The surface this binder covers is a helical stretch of the target and the strand beside it, a patch that mixes hydrophobic side chains, exposed backbone and charged residues. The target is a bacterial antibiotic biosynthesis monooxygenase, and the binder is a helical minibinder of 93 residues. All structures and binding effects described here come from computation, and none has been measured in a laboratory.

Target sequence: MIYGVVSVRVKAGKLREFLELFKSNAITVRQEKGCIQYIPVVDIDVSLPIQALDKNVVTILETWESLAALRDHFATPHMAAYFKKEKDLIEGVSLKMLQEA

Starting binder sequence: MSISEKEAEEIEKQIEEKIKQIEEMIEELKEMVKNNPKGKRKLAYLALMFVNASSYFEYLKREGLSEKFLPAKDFFSDVIEDLEEFKEKLENQ

The predicted pose of the binder on its target:
């Protein structure tokens, strides 16, 4: 199992457009062999004093069956098309690719 | 449309040269943005575009789809252009 946590910093005013684009592509991504989870999530205020909330960050929770599945995901034409479309909607990303400890 | 074996080999060589160029540009840019969180996030995005382009090219080689090498080369050229634009913005700040 490979887990991914990708923080996408979305440009001000572009959150709705980004989510529509992401969710449309996510339908295709979830059909990829070895894709177990691929969902956009946003911060929720649960009233913890230490919470740092950011309204312009969408976090992507990913789960892949194997490294091979993740590599195949990066090789797809729909991800190439997606990256080109998201270019004008985001400021950048941070990512962690993780395994169970 | 088929292309000759010689044409495919030349395009493949050009892609490998662009890959080396991109790898060098990313290493330079990593140093330039090491104390710049916004720049790091932009560079990470551009690096993901590169990983996508590289993974697709490896898939094409593995499947023998040499007729698609030219569009793949154009994708690497787009990555280079975006990295150059990013570098210019950093230098003009």
């Amino acid at each position: 199992m490979i887990y991914g946590v990708v923080s996408v910093r979305v440009k001000a005013g572009k959150l709705r457009e980004f989510l529509e684009l992401f969710k449309s592509n996510a339908i295709t991504v979830r059909q990829e062999k070895g894709c177990i989870q691929y969902i956009p999530v946003v911060d929720i205020d649960v009233s913890l004093p230490i919470q740092a909330l950011d309204k312009n960050v969408v976090t992507i929770l990913e789960t892949w069956e194997s490294l091979a599945a993740l590599r195949d995901h990066f090789a797809t034409p729909h991800m190439a098309a997606y990256f080109k479309k998201e270019k004008d909607l985001i400021e950048g990303v941070s990512l962690k690719m993780l395994q169970e400890a | 449309m088929s292309i000759s074996e010689k044409e495919a080999e030349e395009i493949e060589k050009q892609i490998e040269e662009k890959i080396k160029q991109i790898e060098e540009m990313i290493e330079e840019l990593k140093e330039m943005v090491k104390n710049n969180p916004k720049g790091k996030r932009k560079l990470a995005y551009l690096a993901l575009m590169f990983v996508n382009a590289s993974s697709y090219f490896e898939y094409l080689k593995r499947e023998g789809l040499s007729e698609k090498f030219l569009p793949a080369k154009d994708f690497f050229s787009d990555v280079i252009e975006d990295l150059e634009e990013f570098k210019e913005k950093l230098e003009n700040q």

The binder meets the target with its second and third helices. Each mutant is made from, and compared with, the working design, meaning the best so far, which at first is the starting sequence.

## Glycine at 44

What happens when p.Ala44Gly takes a methyl group off the binder's second helix?

Prediction: The mutant is expected to be a weaker binder. Ala44 rests against target Val93, which glycine hardly reaches, and binder Asn52 also loses its hydrogen bond to the backbone of target Ala80. The methyl probably fills a small space, and glycine's flexibility may loosen the helix too.

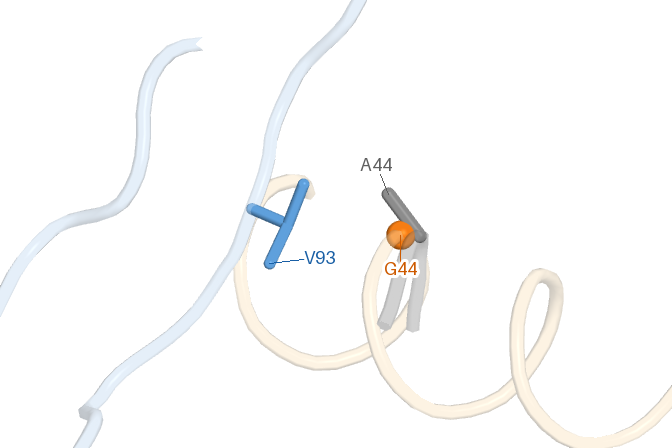
Binder mutation p.Ala44Gly beside target Val93, with the old side chain in gray, the new residue in orange and the target in blue. Dashes in these pictures mark polar contacts in a single prediction; only those that persist from model to model count as bonds in the text.

## Proline at 48

One turn along the same helix, how does p.Leu48Pro fare?

Prediction: A far weaker binder is expected. Leu48 lies against target Phe74, Phe83 and Leu95, whereas the proline mutant cannot be placed reliably on the target. Proline lacks both leucine's reach and the backbone NH that a helix uses, so it plausibly harms packing and helix together.

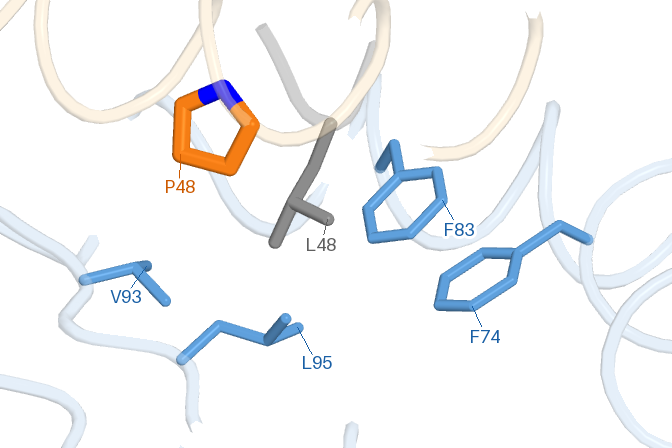
The site of p.Leu48Pro, with target Phe74, Phe83, Val93 and Leu95.

## Histidine at 62

Does p.Arg62His, farther down the second helix, make a difference?

Prediction: This mutant is expected to be a weaker binder. Neither arginine nor histidine keeps a lasting contact with the target here. Binder Tyr56 loses its packing against target Ala75, which suggests an indirect effect, but the contacts of position 62 itself explain nothing.

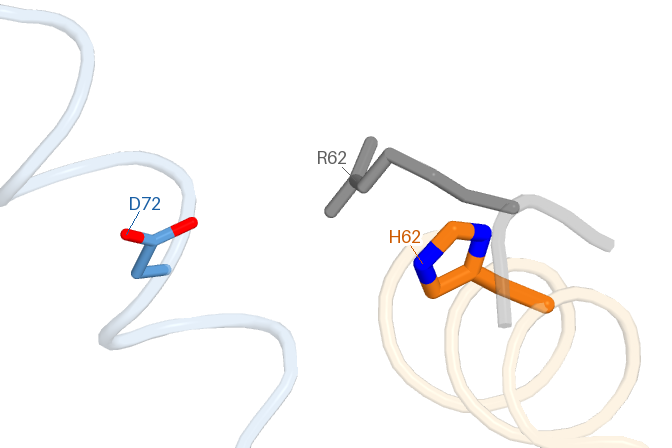
Binder mutation p.Arg62His, shown with target Asp72.

## Phenylalanine at 41

What comes of trading a charge for an aromatic ring with p.Arg41Phe?

Prediction: Binding is expected to be weaker. Arg41, in the second helix, lies on target Gly92 and Val93 and forms a backbone-to-backbone hydrogen bond with Val93, but sits near the like charge of target Arg9. Phenylalanine removes that charge, keeps the packing and the bond, and adds target Ser94, while binder Tyr56 loses target Ala75. The local contacts do not account for the decline.

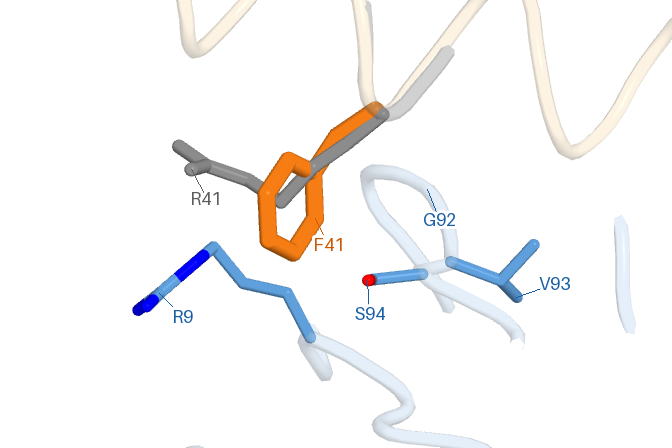
The site of p.Arg41Phe, with target Arg9, Gly92, Val93 and Ser94.

## Glutamine at 52

Suppose p.Asn52Gln lengthens an amide side chain in the middle of the second helix. What follows?

Prediction: Expected binding is about the same, and the working design keeps asparagine. Asn52 hydrogen-bonds to the backbone of target Phe74 and Ala80 and nestles against Met79, Ala80 and Phe83. Glutamine gives up the Ala80 bond but adds packing with Phe74, and binder Tyr45 gains packing with target Phe83. Gains and loss may cancel.

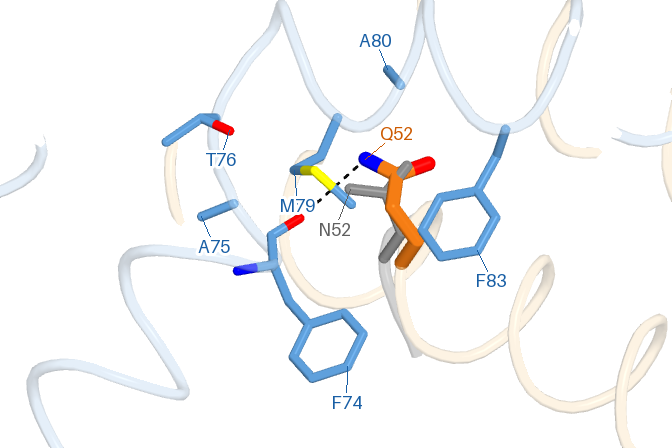
Binder mutation p.Asn52Gln among target residues including Phe74, Met79, Ala80 and Phe83.

## Asparagine at 42

How does the binder respond to p.Lys42Asn, early in its second helix?

Prediction: It is expected to be a far weaker binder. Lys42 only grazes target Glu91 and Gly92, yet with asparagine no dependable bound arrangement emerges. Such light contact does not explain so large an effect, though longer-range attraction between the lysine and Glu91 could contribute.

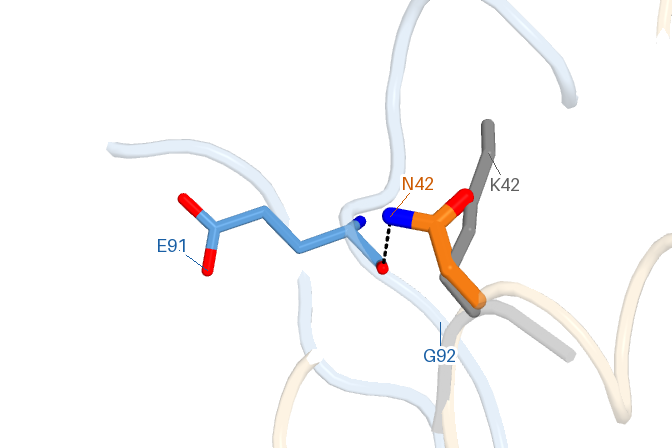
The site of p.Lys42Asn, with target Glu91 and Gly92.

## Histidine at 75

Over on the third helix, what does the more polar ring of p.Phe75His do?

Prediction: No real change in binding is expected, so phenylalanine stays. Binder Phe75 leans on target Ala80 and Lys84, and histidine retains only Ala80. The ring's contact with Lys84 seems to be worth little.

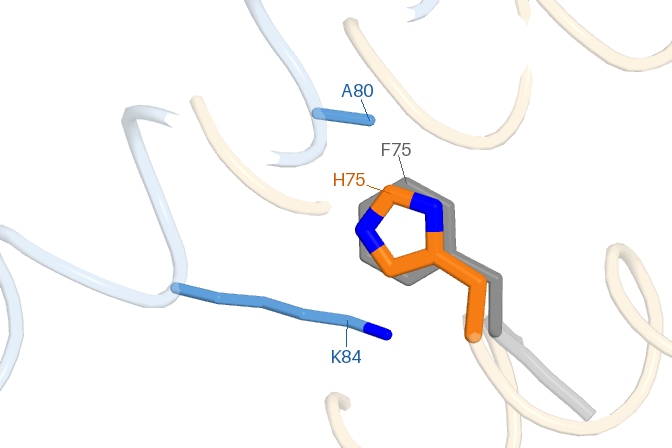
Binder mutation p.Phe75His, with target Ala80 and Lys84.

## Tryptophan at 41

What if p.Arg41Trp sets the largest aromatic side chain opposite the target's strand?

Prediction: The mutant is expected to bind about as well as the working design, and is not adopted. Tryptophan preserves arginine's packing and backbone hydrogen bond and spreads onto target Ser7, Val8, Arg9 and Ser94, while binder Tyr45 picks up target Gly92. However, binder Met49 parts from target Phe83, binder Tyr56 from target Ala75, and binder Asn52 loses its bond to target Ala80. Contact gained at one end of the helix appears to be paid for farther along.

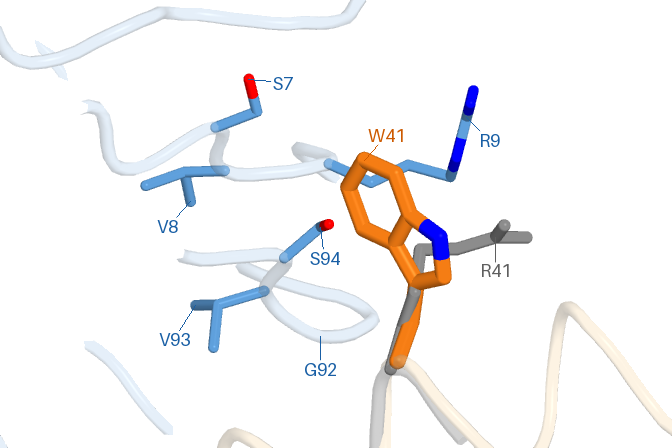
The site of p.Arg41Trp, with target Ser7 to Arg9 and Gly92 to Ser94.

## Leucine at 44

How does a larger hydrophobic side chain, introduced by p.Ala44Leu, affect the binder?

Prediction: A much weaker binder is expected. Alanine fits against target Val93, but the leucine mutant has no trustworthy placement on the target. Taken with the glycine mutant, this suggests a space that suits a methyl group and little more.

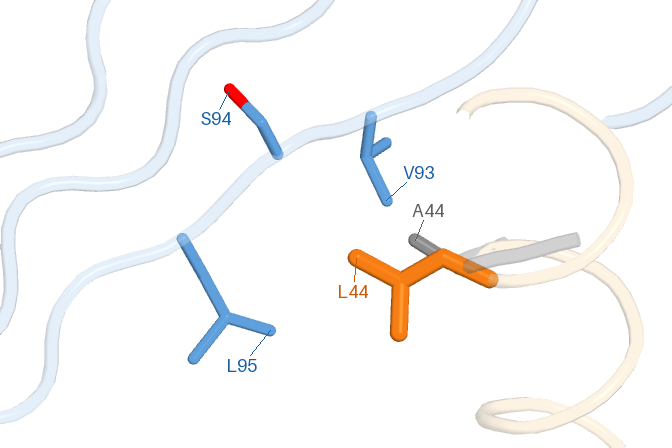
Binder mutation p.Ala44Leu, with target Val93, Ser94 and Leu95.

## Aspartate at 42

What is the effect of reversing a charge with p.Lys42Asp?

Prediction: This is expected to be a far weaker binder. Where lysine brushes target Glu91 and Gly92, aspartate leaves the whole docking uncertain. Repulsion from Glu91 is possible, but neutral asparagine also does badly, so the likelier shared cause is the loss of lysine's charge, length or greater liking for helices.

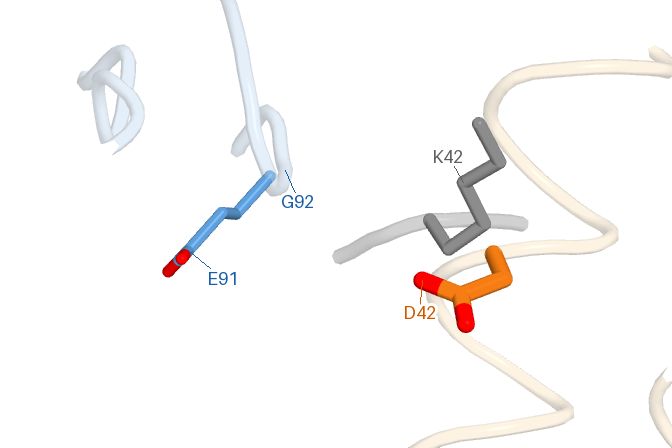
The site of p.Lys42Asp, with target Glu91 and Gly92.

## Arginine at 49

What happens when p.Met49Arg replaces a hydrophobic residue of the second helix with a charged one?

Prediction: The mutant is expected to be a far stronger binder, and it becomes the working design. Methionine and arginine both lie against target Phe83, so the contacts alone do not explain the gain. Arginine can pack with its aliphatic stem while its positive tip interacts with an aromatic ring or with water, which may suit this spot.

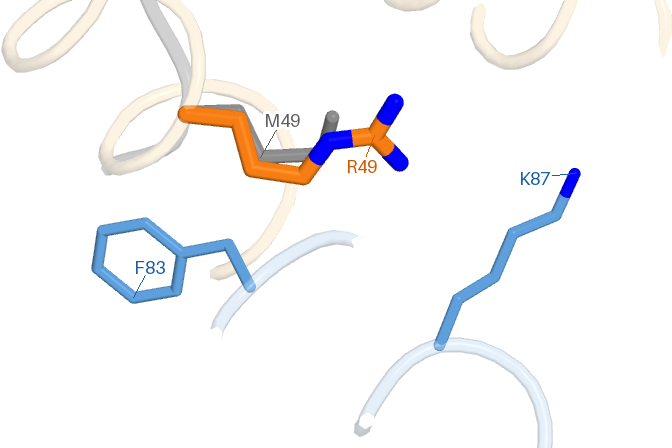
Binder mutation p.Met49Arg, with target Phe83 and Lys87.

## Proline at 5

With Arg49 carried forward, what does p.Glu5Pro do in the binder's first helix?

Prediction: Binding is expected to be essentially unchanged, and glutamate stays. Neither residue makes sustained contact with the target. Proline is often tolerated near the start of a helix, which may be why it costs nothing evident here.

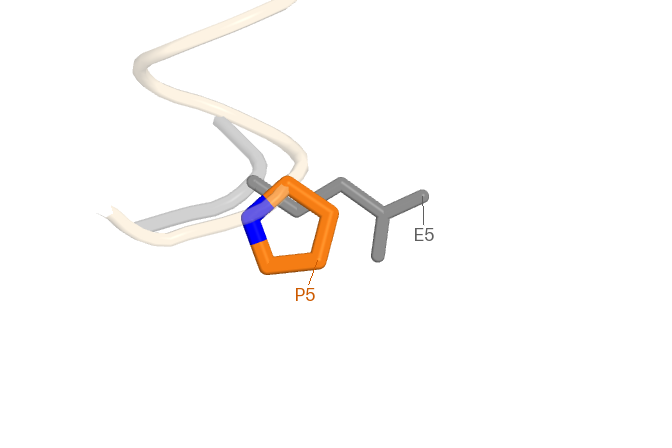
The site of p.Glu5Pro, with no target residue near enough to be drawn.

## Threonine at 45

Back on the second helix, how does p.Tyr45Thr, an exchange of one hydroxyl-bearing residue for another, turn out?

Prediction: The result is expected to be a much weaker binder. Tyr45 hydrogen-bonds to the backbone of target Phe83 and fits among Glu86, Lys87, Ile90 and Val93, while threonine merely skims Ile90, Gly92 and Val93. In addition, binder Arg49 ends up near the like charge of target Lys87, and binder Asp78 loses a salt bridge to target Lys84. Threonine is probably too short to fill the site or deliver its hydroxyl.

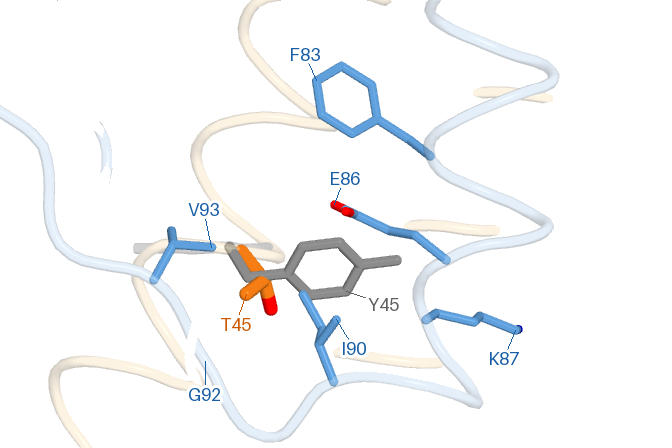
Binder mutation p.Tyr45Thr, with target Phe83, Glu86, Lys87, Ile90, Gly92 and Val93.

## Phenylalanine at 48

What should we expect when p.Leu48Phe turns an aliphatic side chain into an aromatic one?

Prediction: Far weaker binding is expected. Leucine sits against the hydrophobic patch around target Phe74 and Phe83, but with phenylalanine no convincing complex is modelled. Hydrophobicity alone seems insufficient, perhaps because the larger, rigid ring does not fit.

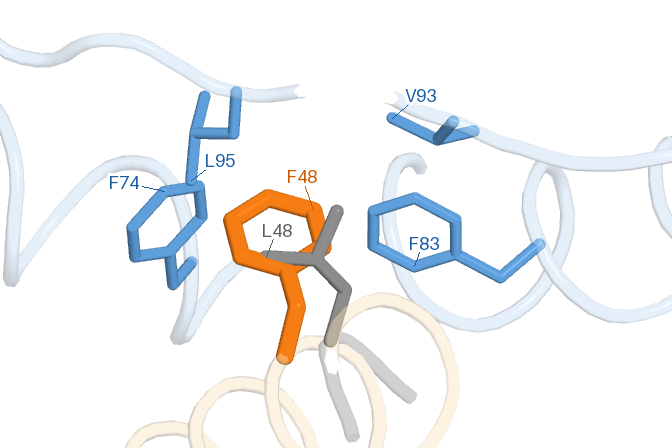
The site of p.Leu48Phe, with target Phe74, Phe83, Val93 and Leu95.

## Arginine at 59

Toward the far end of the second helix, what does p.Tyr59Arg change?

Prediction: A stronger binder is expected, and Arg59 joins Arg49 in the working design. Tyrosine scarcely meets target Ala75, whereas arginine settles against it and hydrogen-bonds to its backbone. A long, flexible donor is well suited to reaching an exposed carbonyl, and that is the likely source of the gain.

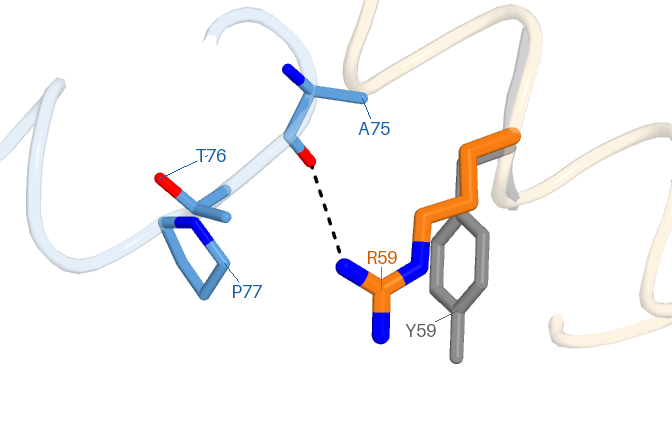
Binder mutation p.Tyr59Arg, with target Ala75, Thr76 and Pro77.

## Serine at 48

How does the new working design take p.Leu48Ser, which brings in a small polar side chain?

Prediction: It is expected to become a far weaker binder. In the working design Leu48 presses against target Phe74 and Phe83, while serine makes only glancing contact with Phe83 and Leu95. It probably leaves the hydrophobic patch poorly covered.

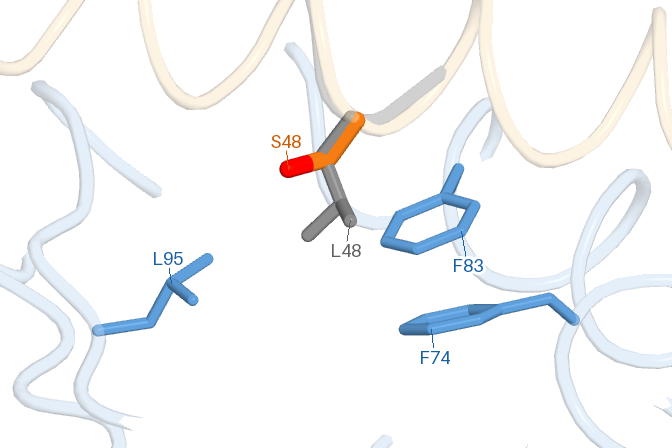
The site of p.Leu48Ser, with target Phe74, Phe83 and Leu95.

## Methionine at 49

Now that Arg59 is present, what happens if p.Arg49Met restores the binder's original residue?

Prediction: The mutant is expected to be a weaker binder, so Arg49 stays. Both residues contact target Phe83. With methionine, binder Tyr45 even gains a hydrogen bond to the backbone of target Lys87, and binder Val51 gains packing with target Phe74. The preference for arginine thus holds with either residue at 59, though the contacts again leave it unexplained.

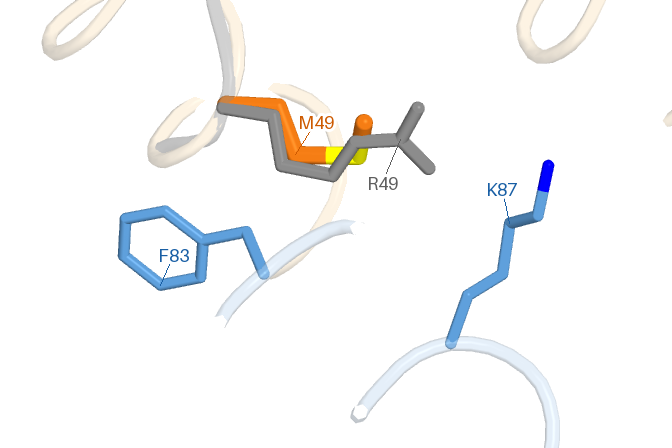
Binder mutation p.Arg49Met, with target Phe83 and Lys87.

## Phenylalanine at 56

What does removing a hydroxyl from the second helix with p.Tyr56Phe do?

Prediction: A weaker binder is expected, and tyrosine stays. Either ring lies against target Ala75 and Pro77, so no lost contact accounts for the result. The hydroxyl may help by facing water or by steadying the ring's position.

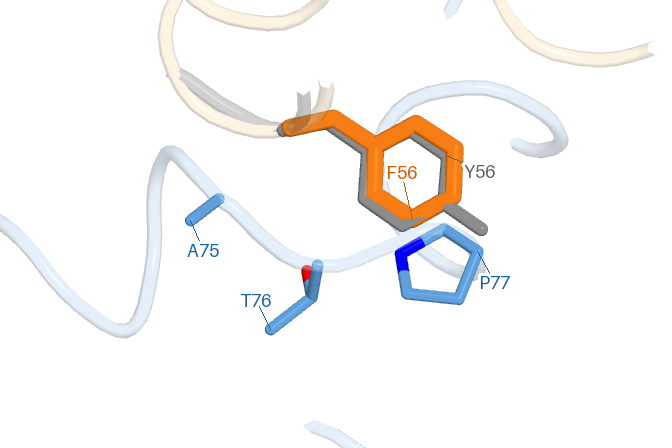
The site of p.Tyr56Phe, with target Ala75, Thr76 and Pro77.

## What this target wants

The best design overall is p.Met49Arg/p.Tyr59Arg. It is expected to be a far stronger binder than the starting design, and its interface is modelled with confidence.

Final binder sequence: MSISEKEAEEIEKQIEEKIKQIEEMIEELKEMVKNNPKGKRKLAYLALRFVNASSYFERLKREGLSEKFLPAKDFFSDVIEDLEEFKEKLENQ

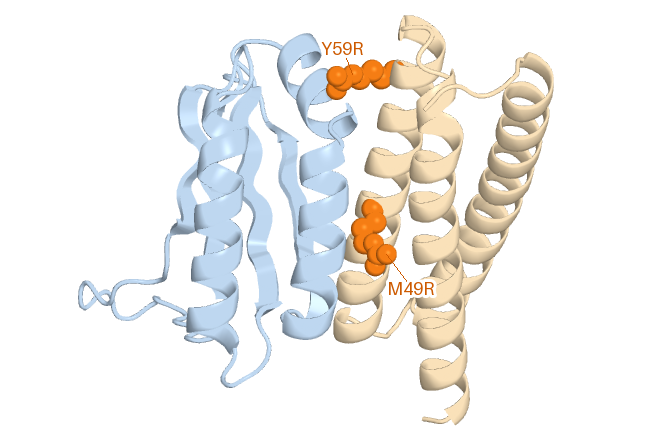
The whole final complex, with the target in pale blue, the binder in pale orange and the side chains of p.Met49Arg/p.Tyr59Arg as orange spheres.

The predictions favor a closely fitted core on the binder's second helix: a small alanine at 44 against target Val93, a tyrosine at 45 that both packs and reaches the backbone of target Phe83, and a leucine at 48 against target Phe74 and Phe83. At binder position 52, either asparagine or glutamine supplies an amide for the target's backbone.

Around that core they favor arginine at 49 beside target Phe83, arginine at 59 bonding to target Ala75, and tyrosine at 56 against target Ala75 and Pro77. They also favor keeping binder Lys42 and Arg62, although these show little direct contact. Binder position 41 accepts arginine or tryptophan, and 75 accepts phenylalanine or histidine. On the third helix, Asp78 and Asp82 form salt bridges with target Lys84 and Lys87 respectively, but no mutation at either position tests their worth.

The predictions count most heavily against added bulk at 44, a short side chain at 45, proline, phenylalanine or serine at 48, and asparagine or aspartate at 42. They also disfavor glycine at 44, phenylalanine at 41 or 56, and histidine at 62. Extra contact is no guarantee of stronger predicted binding, so judge each mutation by its effect along the whole helix.